Substitutions in a minibinder against a Nocardia Wbl protein

The target is a 4Fe-4S Wbl-type domain-containing protein from Nocardia, or possibly one domain of it. The starting design, a helical minibinder of 78 residues, sits on helices and loops where arginines surround exposed nonpolar side chains.

Target sequence: MTSDWRHSAECRDAEDPELWWPVSADDPATQARRACHGCVVRKECAVAALREGHSAGIWAGFRLPEEKGALRAYAEAEALPTSHCACGRTIVHAGRLRQSKCAACRLGLIDDTEVREHIIALSRAGLDHTLIGELADVSRRTVGRIARGETEGVKPEIAHRIMSIHVPDQLGCCDGEA

Starting design: QEITEEEFDKLFKRWYKIKEKVLDKLSAPDASEEAKKAAEEFEEESDKDYNDPDFVKQSLKQLKLLVKEFGLDVDLNQ

Backbone model:
Amino acid sequence: MTSDWRHSAECRDAEDPELWWPVSADDPATQARRACHGCVVRKECAVAALREGHSAGIWAGFRLPEEKGALRAYAEAEALPTSHCACGRTIVHAGRLRQSKCAACRLGLIDDTEVREHIIALSRAGLDHTLIGELADVSRRTVGRIARGETEGVKPEIAHRIMSIHVPDQLGCCDGEA
Amino acid sequence: QEITEEEFDKLFKRWYKIKEKVLDKLSAPDASEEAKKAAEEFEEESDKDYNDPDFVKQSLKQLKLLVKEFGLDVDLNQ
Repeated sequence: MTSDWRHSAECRDAEDPELWWPVSADDPATQARRACHGCVVRKECAVAALREGHSAGIWAGFRLPEEKGALRAYAEAEALPTSHCACGRTIVHAGRLRQSKCAACRLGLIDDTEVREHIIALSRAGLDHTLIGELADVSRRTVGRIARGETEGVKPEIAHRIMSIHVPDQLGCCDGEA
Repeated sequence: QEITEEEFDKLFKRWYKIKEKVLDKLSAPDASEEAKKAAEEFEEESDKDYNDPDFVKQSLKQLKLLVKEFGLDVDLNQ
């Protein structure tokens, strides 16, 4: 699995290989970095660069030596030790810290599927995210992020407040308190 | 450099509280278009896995810059 990765690298057959070897400290190396960001073997490139000790050029989208810390963080992300949280999520252990719980459990988050479905139902009934947020005392940003599936879970008190909003079933009836 | 899980838990919870307050203010309906764009860019650049202490420390630095740039009323020393 090792040296075979070089045959798949975006830079291997590039028409202008010098793009990966900027001369000026001020050269942003934009084309090379963009190619590296789309490279299917970007991770292997980063690992090899650390192992081989390169001190110049663009490796995995990072310019050495200036960005060696960032390259190391990237290279180590997929090779980092993992374990399982009690909730079933995978914990990735960054640095030397061995963590006992995932980020969602650290925040006390619960599954947000039911809340997301409720927000969607409220929206279909005509309530926008601003109004939903006002009724639940939750920011419109949080309501929107849950609705779009951008959250890893929801705090129980927020879930309770949103689920307490009744979906209007009497279409055309707007008698509530306002 | 080396952080205990207890120290990280405190750092992480402080960061999350500040992040949510800052992003809520920048995304408020009456916020400027520049503020709303900055909130969107901050969220697009964030790593979804928040278990990295270096990410959290870097993210706090970015949040402090946003508070200064937009004059937000957010207590950074909670």

All structures and outcomes here are computed predictions, untested by experiment. Each round alters the working design, meaning the best binder so far, and only improvements are carried forward.

1. Problem: E2V, E5F and E43K replace glutamates that form salt bridges with target Arg96, Arg106 and the Arg141/Arg145 pair, respectively. Does this version improve predicted binding? Solution: No, it declines sharply, and the binder cannot be placed reliably. Removing so much negative charge and adding a lysine probably suits this basic surface poorly, though no single substitution can be blamed.

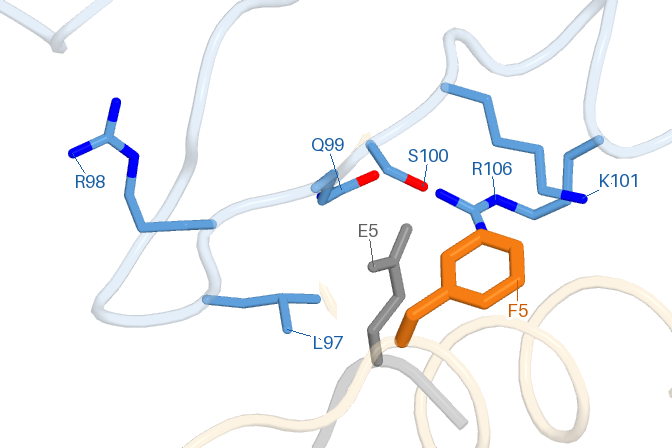
E5F overlaid on the earlier pose near target Gln99, Ser100 and Arg106, with the old side chain gray, the new one orange and target residues blue. These views use one predicted model apiece and draw its polar contacts as dashes; only those that persist from model to model count as bonds in the text.

2. Problem: Binder Phe55, in helix 3, has no steady contact with the target. Does F55M weaken or strengthen predicted binding? Solution: Neither; it holds steady. Methionine finds no lasting partner either.

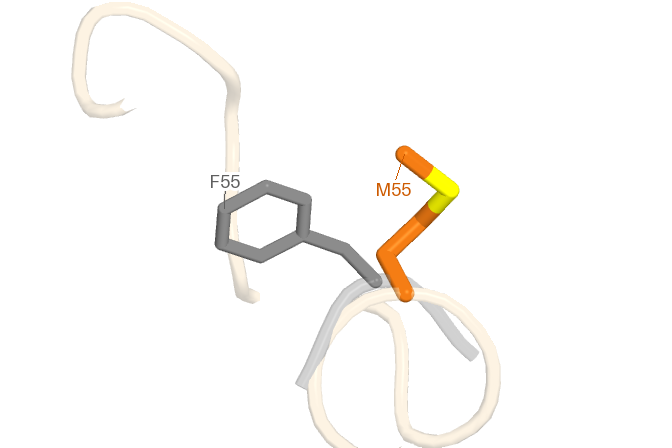
F55M, with the old binder overlaid on the new pose and no target residue close enough to draw.

3. Problem: Binder Phe8, in helix 1, rests against target Leu97, Gln99 and Arg106. Could F8M cost the binder some grip? Solution: No, the modelled grip stays as before. The pose shifts and methionine keeps only Leu97, so the ring seems replaceable.

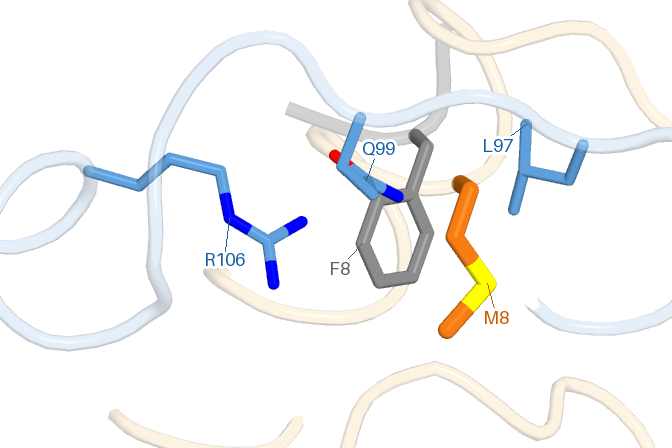
F8M beside target Leu97, Gln99 and Arg106.

4. Problem: D52N changes a loop residue touching target Ala94, while F55M and Q58Y change helix 3 residues without steady contacts. Does this version improve on the working design? Solution: Yes, predicted binding improves, and all three are kept. In a shifted pose, Asn52 still touches target Ala94, and Met55 meets target Phe62, Ala70 and Ala73. Tyr58 lies against target Phe62, Glu67 and Ala70, hydrogen bonding to His37 and the Gly61 backbone. Covering this largely nonpolar patch probably helps, although F55M alone brings no gain.

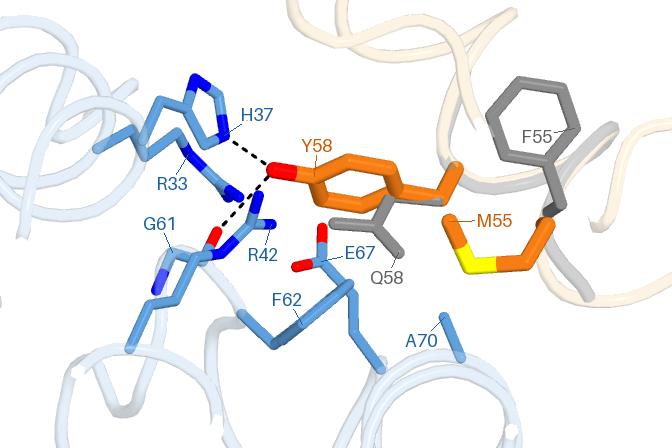
Q58Y and F55M, overlaid in the new pose, near target His37, Gly61, Phe62, Glu67 and Ala70.

5. Problem: Binder Glu5, in helix 1, touches target Gln99, hydrogen bonds to Ser100 and pairs with Arg106. Does E5H weaken or strengthen binding? Solution: Neither, in the prediction. Histidine reaches target Leu97 and hydrogen bonds to the Arg98 backbone, perhaps offsetting the lost salt bridge.

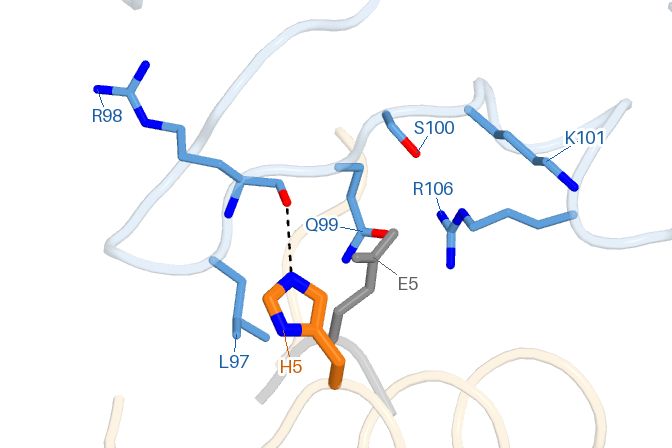
E5H near target Leu97, Arg98, Ser100 and Arg106.

6. Problem: Binder Phe8 contacts target Leu97, Gln99 and Arg106, binder Tyr16 covers target Leu107, and binder Lys61 grazes target Glu67. Could F8Y, Y16G and K61G cost some grip? Solution: Yes, the predicted grip loosens. Tyr8 keeps the same partners, but neither glycine holds a contact. Lost packing and glycine's tendency to destabilize helices may contribute, though the three effects are not separated here.

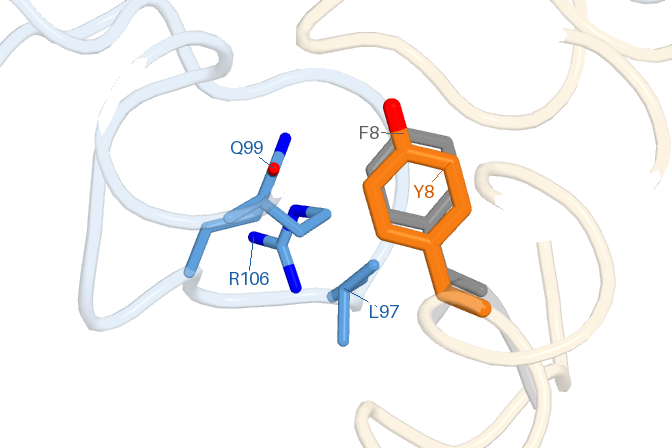
F8Y beside target Leu97, Gln99 and Arg106.

7. Problem: Binder Leu23, in helix 1, leans on target Arg141. Does L23F improve predicted binding? Solution: No, it declines. Phenylalanine touches the same arginine, so the contacts leave the loss unexplained; the larger, stiffer ring may fit less well.

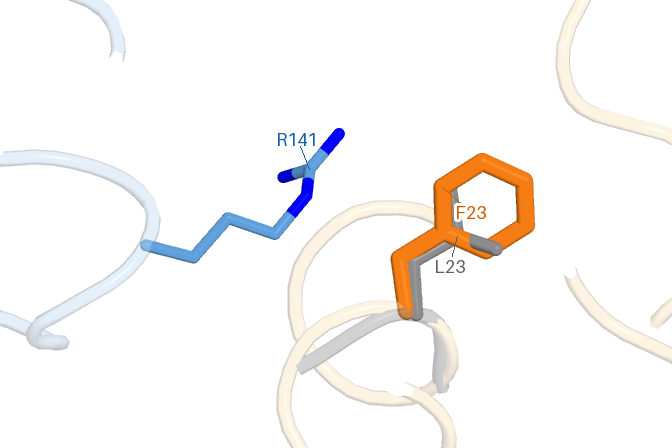
L23F, overlaid in the new pose, beside target Arg141.

8. Problem: The backbone of binder Ser27 hydrogen bonds to target Arg140. In helix 3, Leu65 touches target Pro28 and Glu69 pairs with target Arg34. Do S27D, L65M and E69Q weaken or strengthen binding? Solution: Neither; predicted binding is steady. Asp27 keeps the backbone bond and adds a salt bridge to target Arg140, while Met65 and Gln69 lose their partners. Gain and loss may cancel.

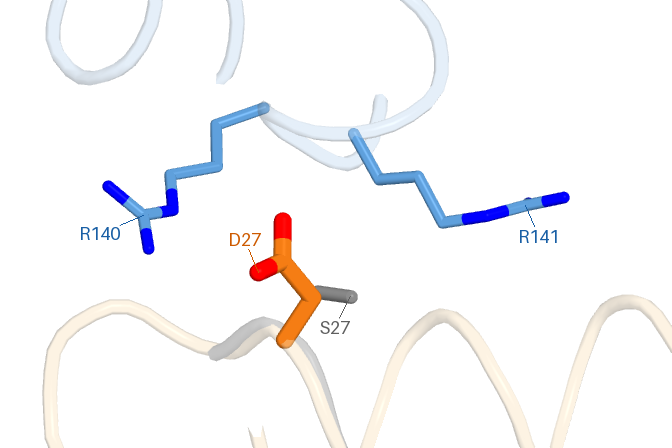
S27D, overlaid in the new pose, near target Arg140 and Arg141.

9. Problem: Binder Asp24, in helix 1, hydrogen bonds to target Ser139 and forms a salt bridge with Arg141. Could D24F cost some grip? Solution: Yes, the modelled grip loosens greatly. The pose shifts, phenylalanine lies against target Asp137 and Val138, and binder Glu20 also loses its bridge to target Arg141. The small carboxylate probably anchors this end of the helix through polar bonds that a phenyl ring cannot supply.

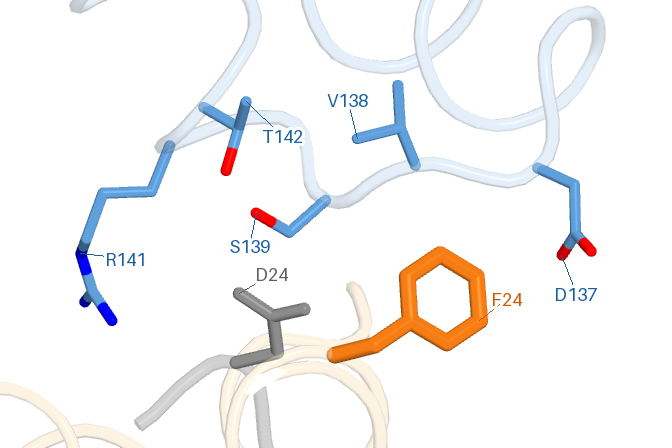
D24F near target Asp137, Val138, Ser139 and Arg141.

10. Problem: Binder Phe12, in helix 1, sits against target Ala103, Arg106 and Leu107. Does F12I improve on the working design? Solution: Yes, predicted binding improves, and F12I is kept. Isoleucine has the same partners, while elsewhere binder Glu41 gains a salt bridge with target Arg34. A compact, branched side chain may fit better, though the contacts alone do not establish why.

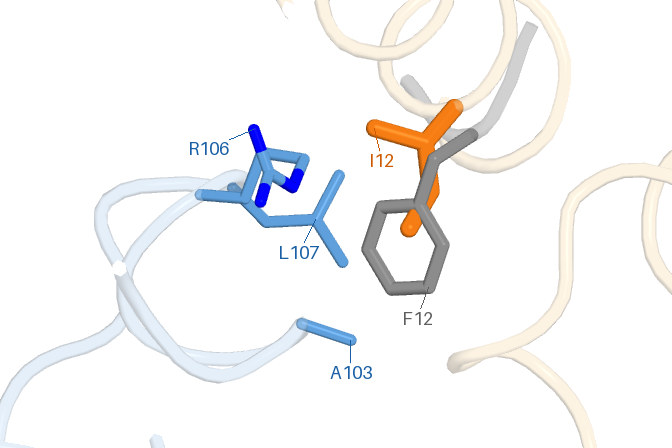
F12I beside target Ala103, Arg106 and Leu107.

11. Problem: Binder Glu43, in helix 2, forms salt bridges with target Arg141 and Arg145. Does E43M weaken or strengthen predicted binding? Solution: Neither; it stays level. Methionine only brushes target Arg145, so these bridges appear dispensable, perhaps because other binder acids serve the same arginines.

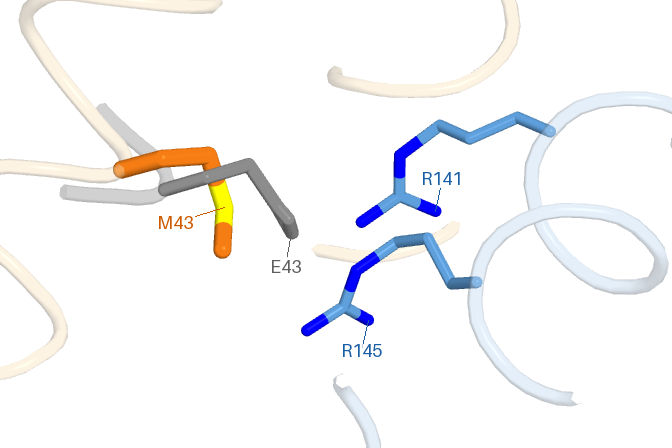
E43M near target Arg141 and Arg145.

12. Problem: Binder Tyr58 hydrogen bonds to target His37 and Gly61 and lies against Phe62, Glu67 and Ala70. Could Y58F cost some grip? Solution: No, the computed grip is about the same. The hydrogen bonds disappear while the packing remains, suggesting that the ring matters more than its hydroxyl.

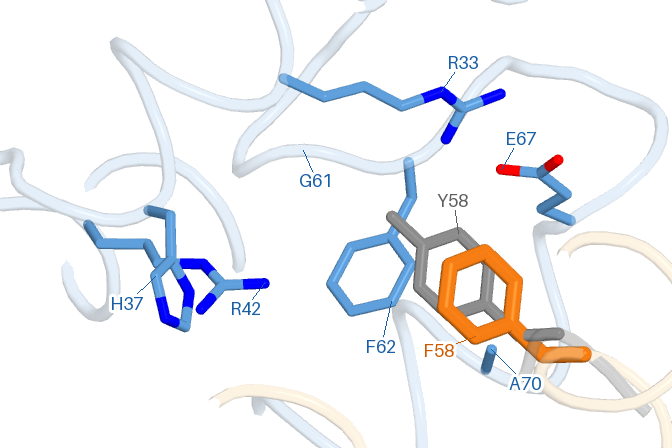
Y58F near target His37, Gly61, Phe62, Glu67 and Ala70.

13. Problem: Binder Leu65, in helix 3, touches target Pro28. Does L65G improve predicted binding? Solution: No, it is on a par. Glycine only skims target Pro28 and Thr30, so the leucine contact probably contributes little.

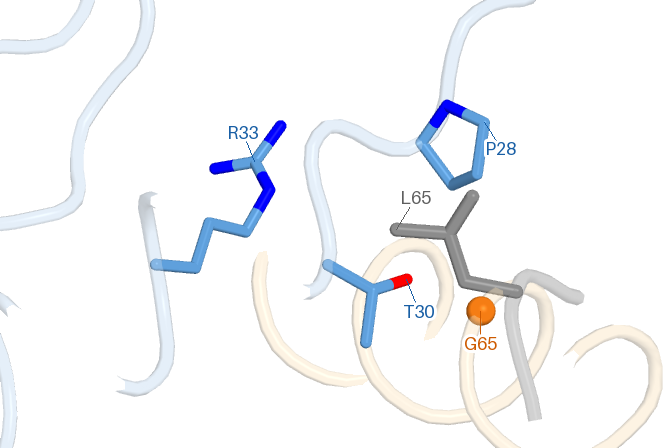
L65G near target Pro28, Thr30 and Arg33.

14. Problem: Binder Thr4, in the opening loop, just reaches target Leu97. Does T4N weaken or strengthen binding? Solution: Neither, as modelled. Asparagine makes the same faint contact, consistent with a tolerant position at the rim.

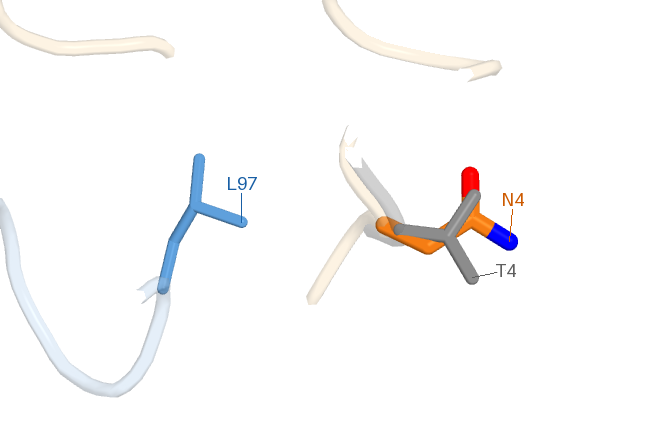
T4N beside target Leu97.

15. Problem: Binder Phe8 still rests against target Leu97, Gln99 and Arg106. Could F8Y alone cost some grip? Solution: Yes, the predicted grip loosens. Tyrosine keeps those partners, but binder Pro53 loses touch with target Leu97. Since methionine is tolerated here, the likely difficulty is accommodating the polar hydroxyl, which may also explain part of round 6.

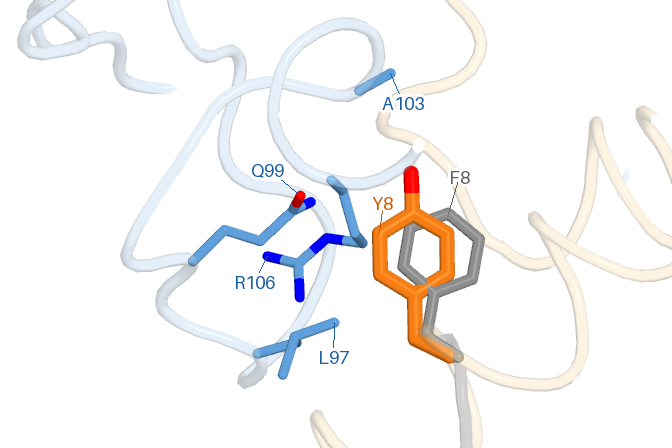
F8Y near target Leu97, Gln99, Ala103 and Arg106.

16. Problem: Binder Glu20, in helix 1, pairs with target Arg141. Does E20F improve predicted binding? Solution: No, it is comparable. Phenylalanine grazes target Arg141 and Thr142, and a shifted pose brings binder Asp49 against target Gly69 and Ala70. Such new contacts may compensate for the lost bridge.

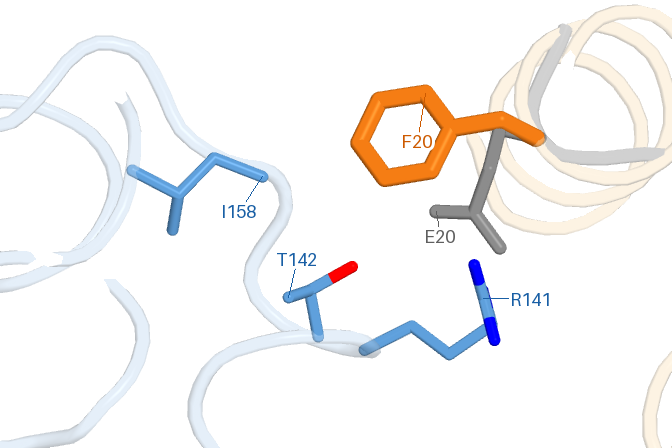
E20F, overlaid in the new pose, near target Arg141, Thr142 and Ile158.

17. Problem: Binder Pro29, in a loop, lightly touches target Arg140. Does P29K weaken or strengthen predicted binding? Solution: Neither; it is steady. Lysine hardly reaches target Thr130 and Arg140, so its charge probably stays in solvent.

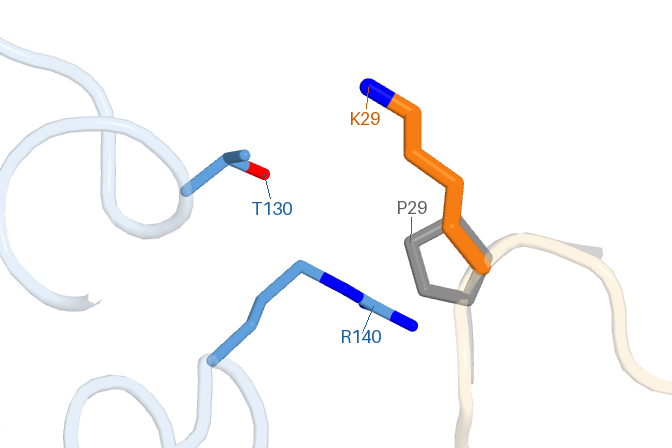
P29K near target Thr130 and Arg140.

18. Problem: Binder Asp49, in helix 2, has no steady partner on the target. Could D49Y cost some grip? Solution: No, the predicted grip tightens, and D49Y is kept. Tyrosine settles against target Tyr74 and Ala77, and binder Tyr50 gains contact with target Glu152. The ring probably extends the nonpolar contact area beside the patch covered in round 4.

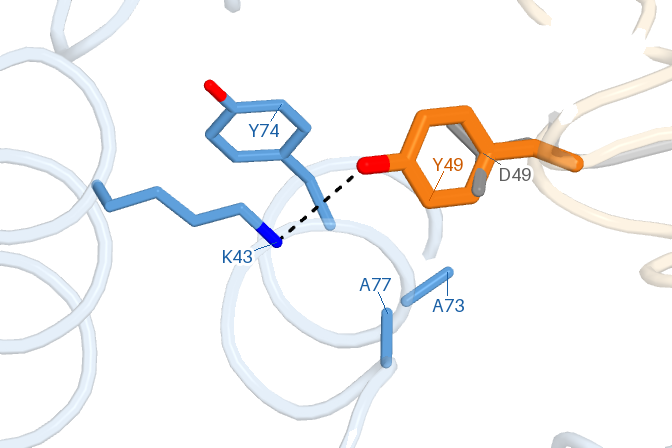
D49Y near target Lys43, Ala73, Tyr74 and Ala77.

The best design overall carries F12I, D49Y, D52N, F55M and Q58Y. It is predicted to bind far better than the starting design, with a confidently modelled interface.

Final design: QEITEEEFDKLIKRWYKIKEKVLDKLSAPDASEEAKKAAEEFEEESDKYYNNPDMVKYSLKQLKLLVKEFGLDVDLNQ

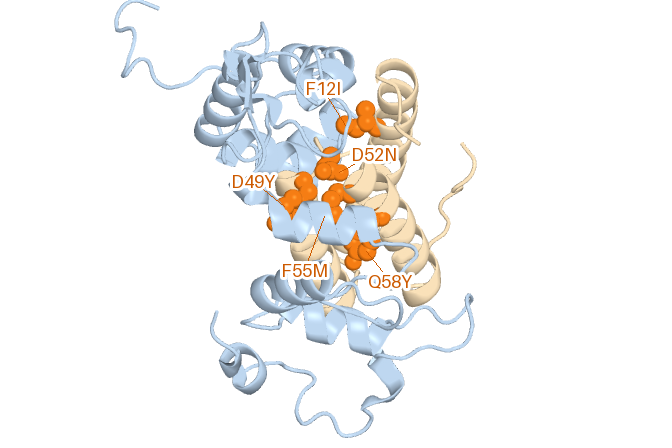
The whole final complex, with the target pale blue, the binder pale orange and side chains that differ from the start as orange spheres.

What does this target want from a binder? The predictions favor well-fitted nonpolar packing supported by selected acids. Along binder helix 1, they favor phenylalanine or methionine at position 8 against target Leu97, isoleucine at 12 against target Ala103, Arg106 and Leu107, and leucine at 23 against target Arg141. Binder Asp24, bonded to target Ser139 and Arg141, is the acid most worth preserving.

They also favor covering the target patch around Phe62, Ala70, Ala73, Tyr74 and Ala77. Binder Tyr49 helps as a single substitution, while Asn52, Met55 and Tyr58 help as a group, with phenylalanine serving about equally at 58.

Binder positions 4, 29 and 65 tolerate the changes tried, and the glutamates at 5, 20 and 43 can each be replaced singly. The predictions argue against stripping several acids while adding a lysine opposite the arginines, against tyrosine at 8, and against phenylalanine at 23 or 24. Glycines at 16 and 61 remain suspect, though neither is tested alone.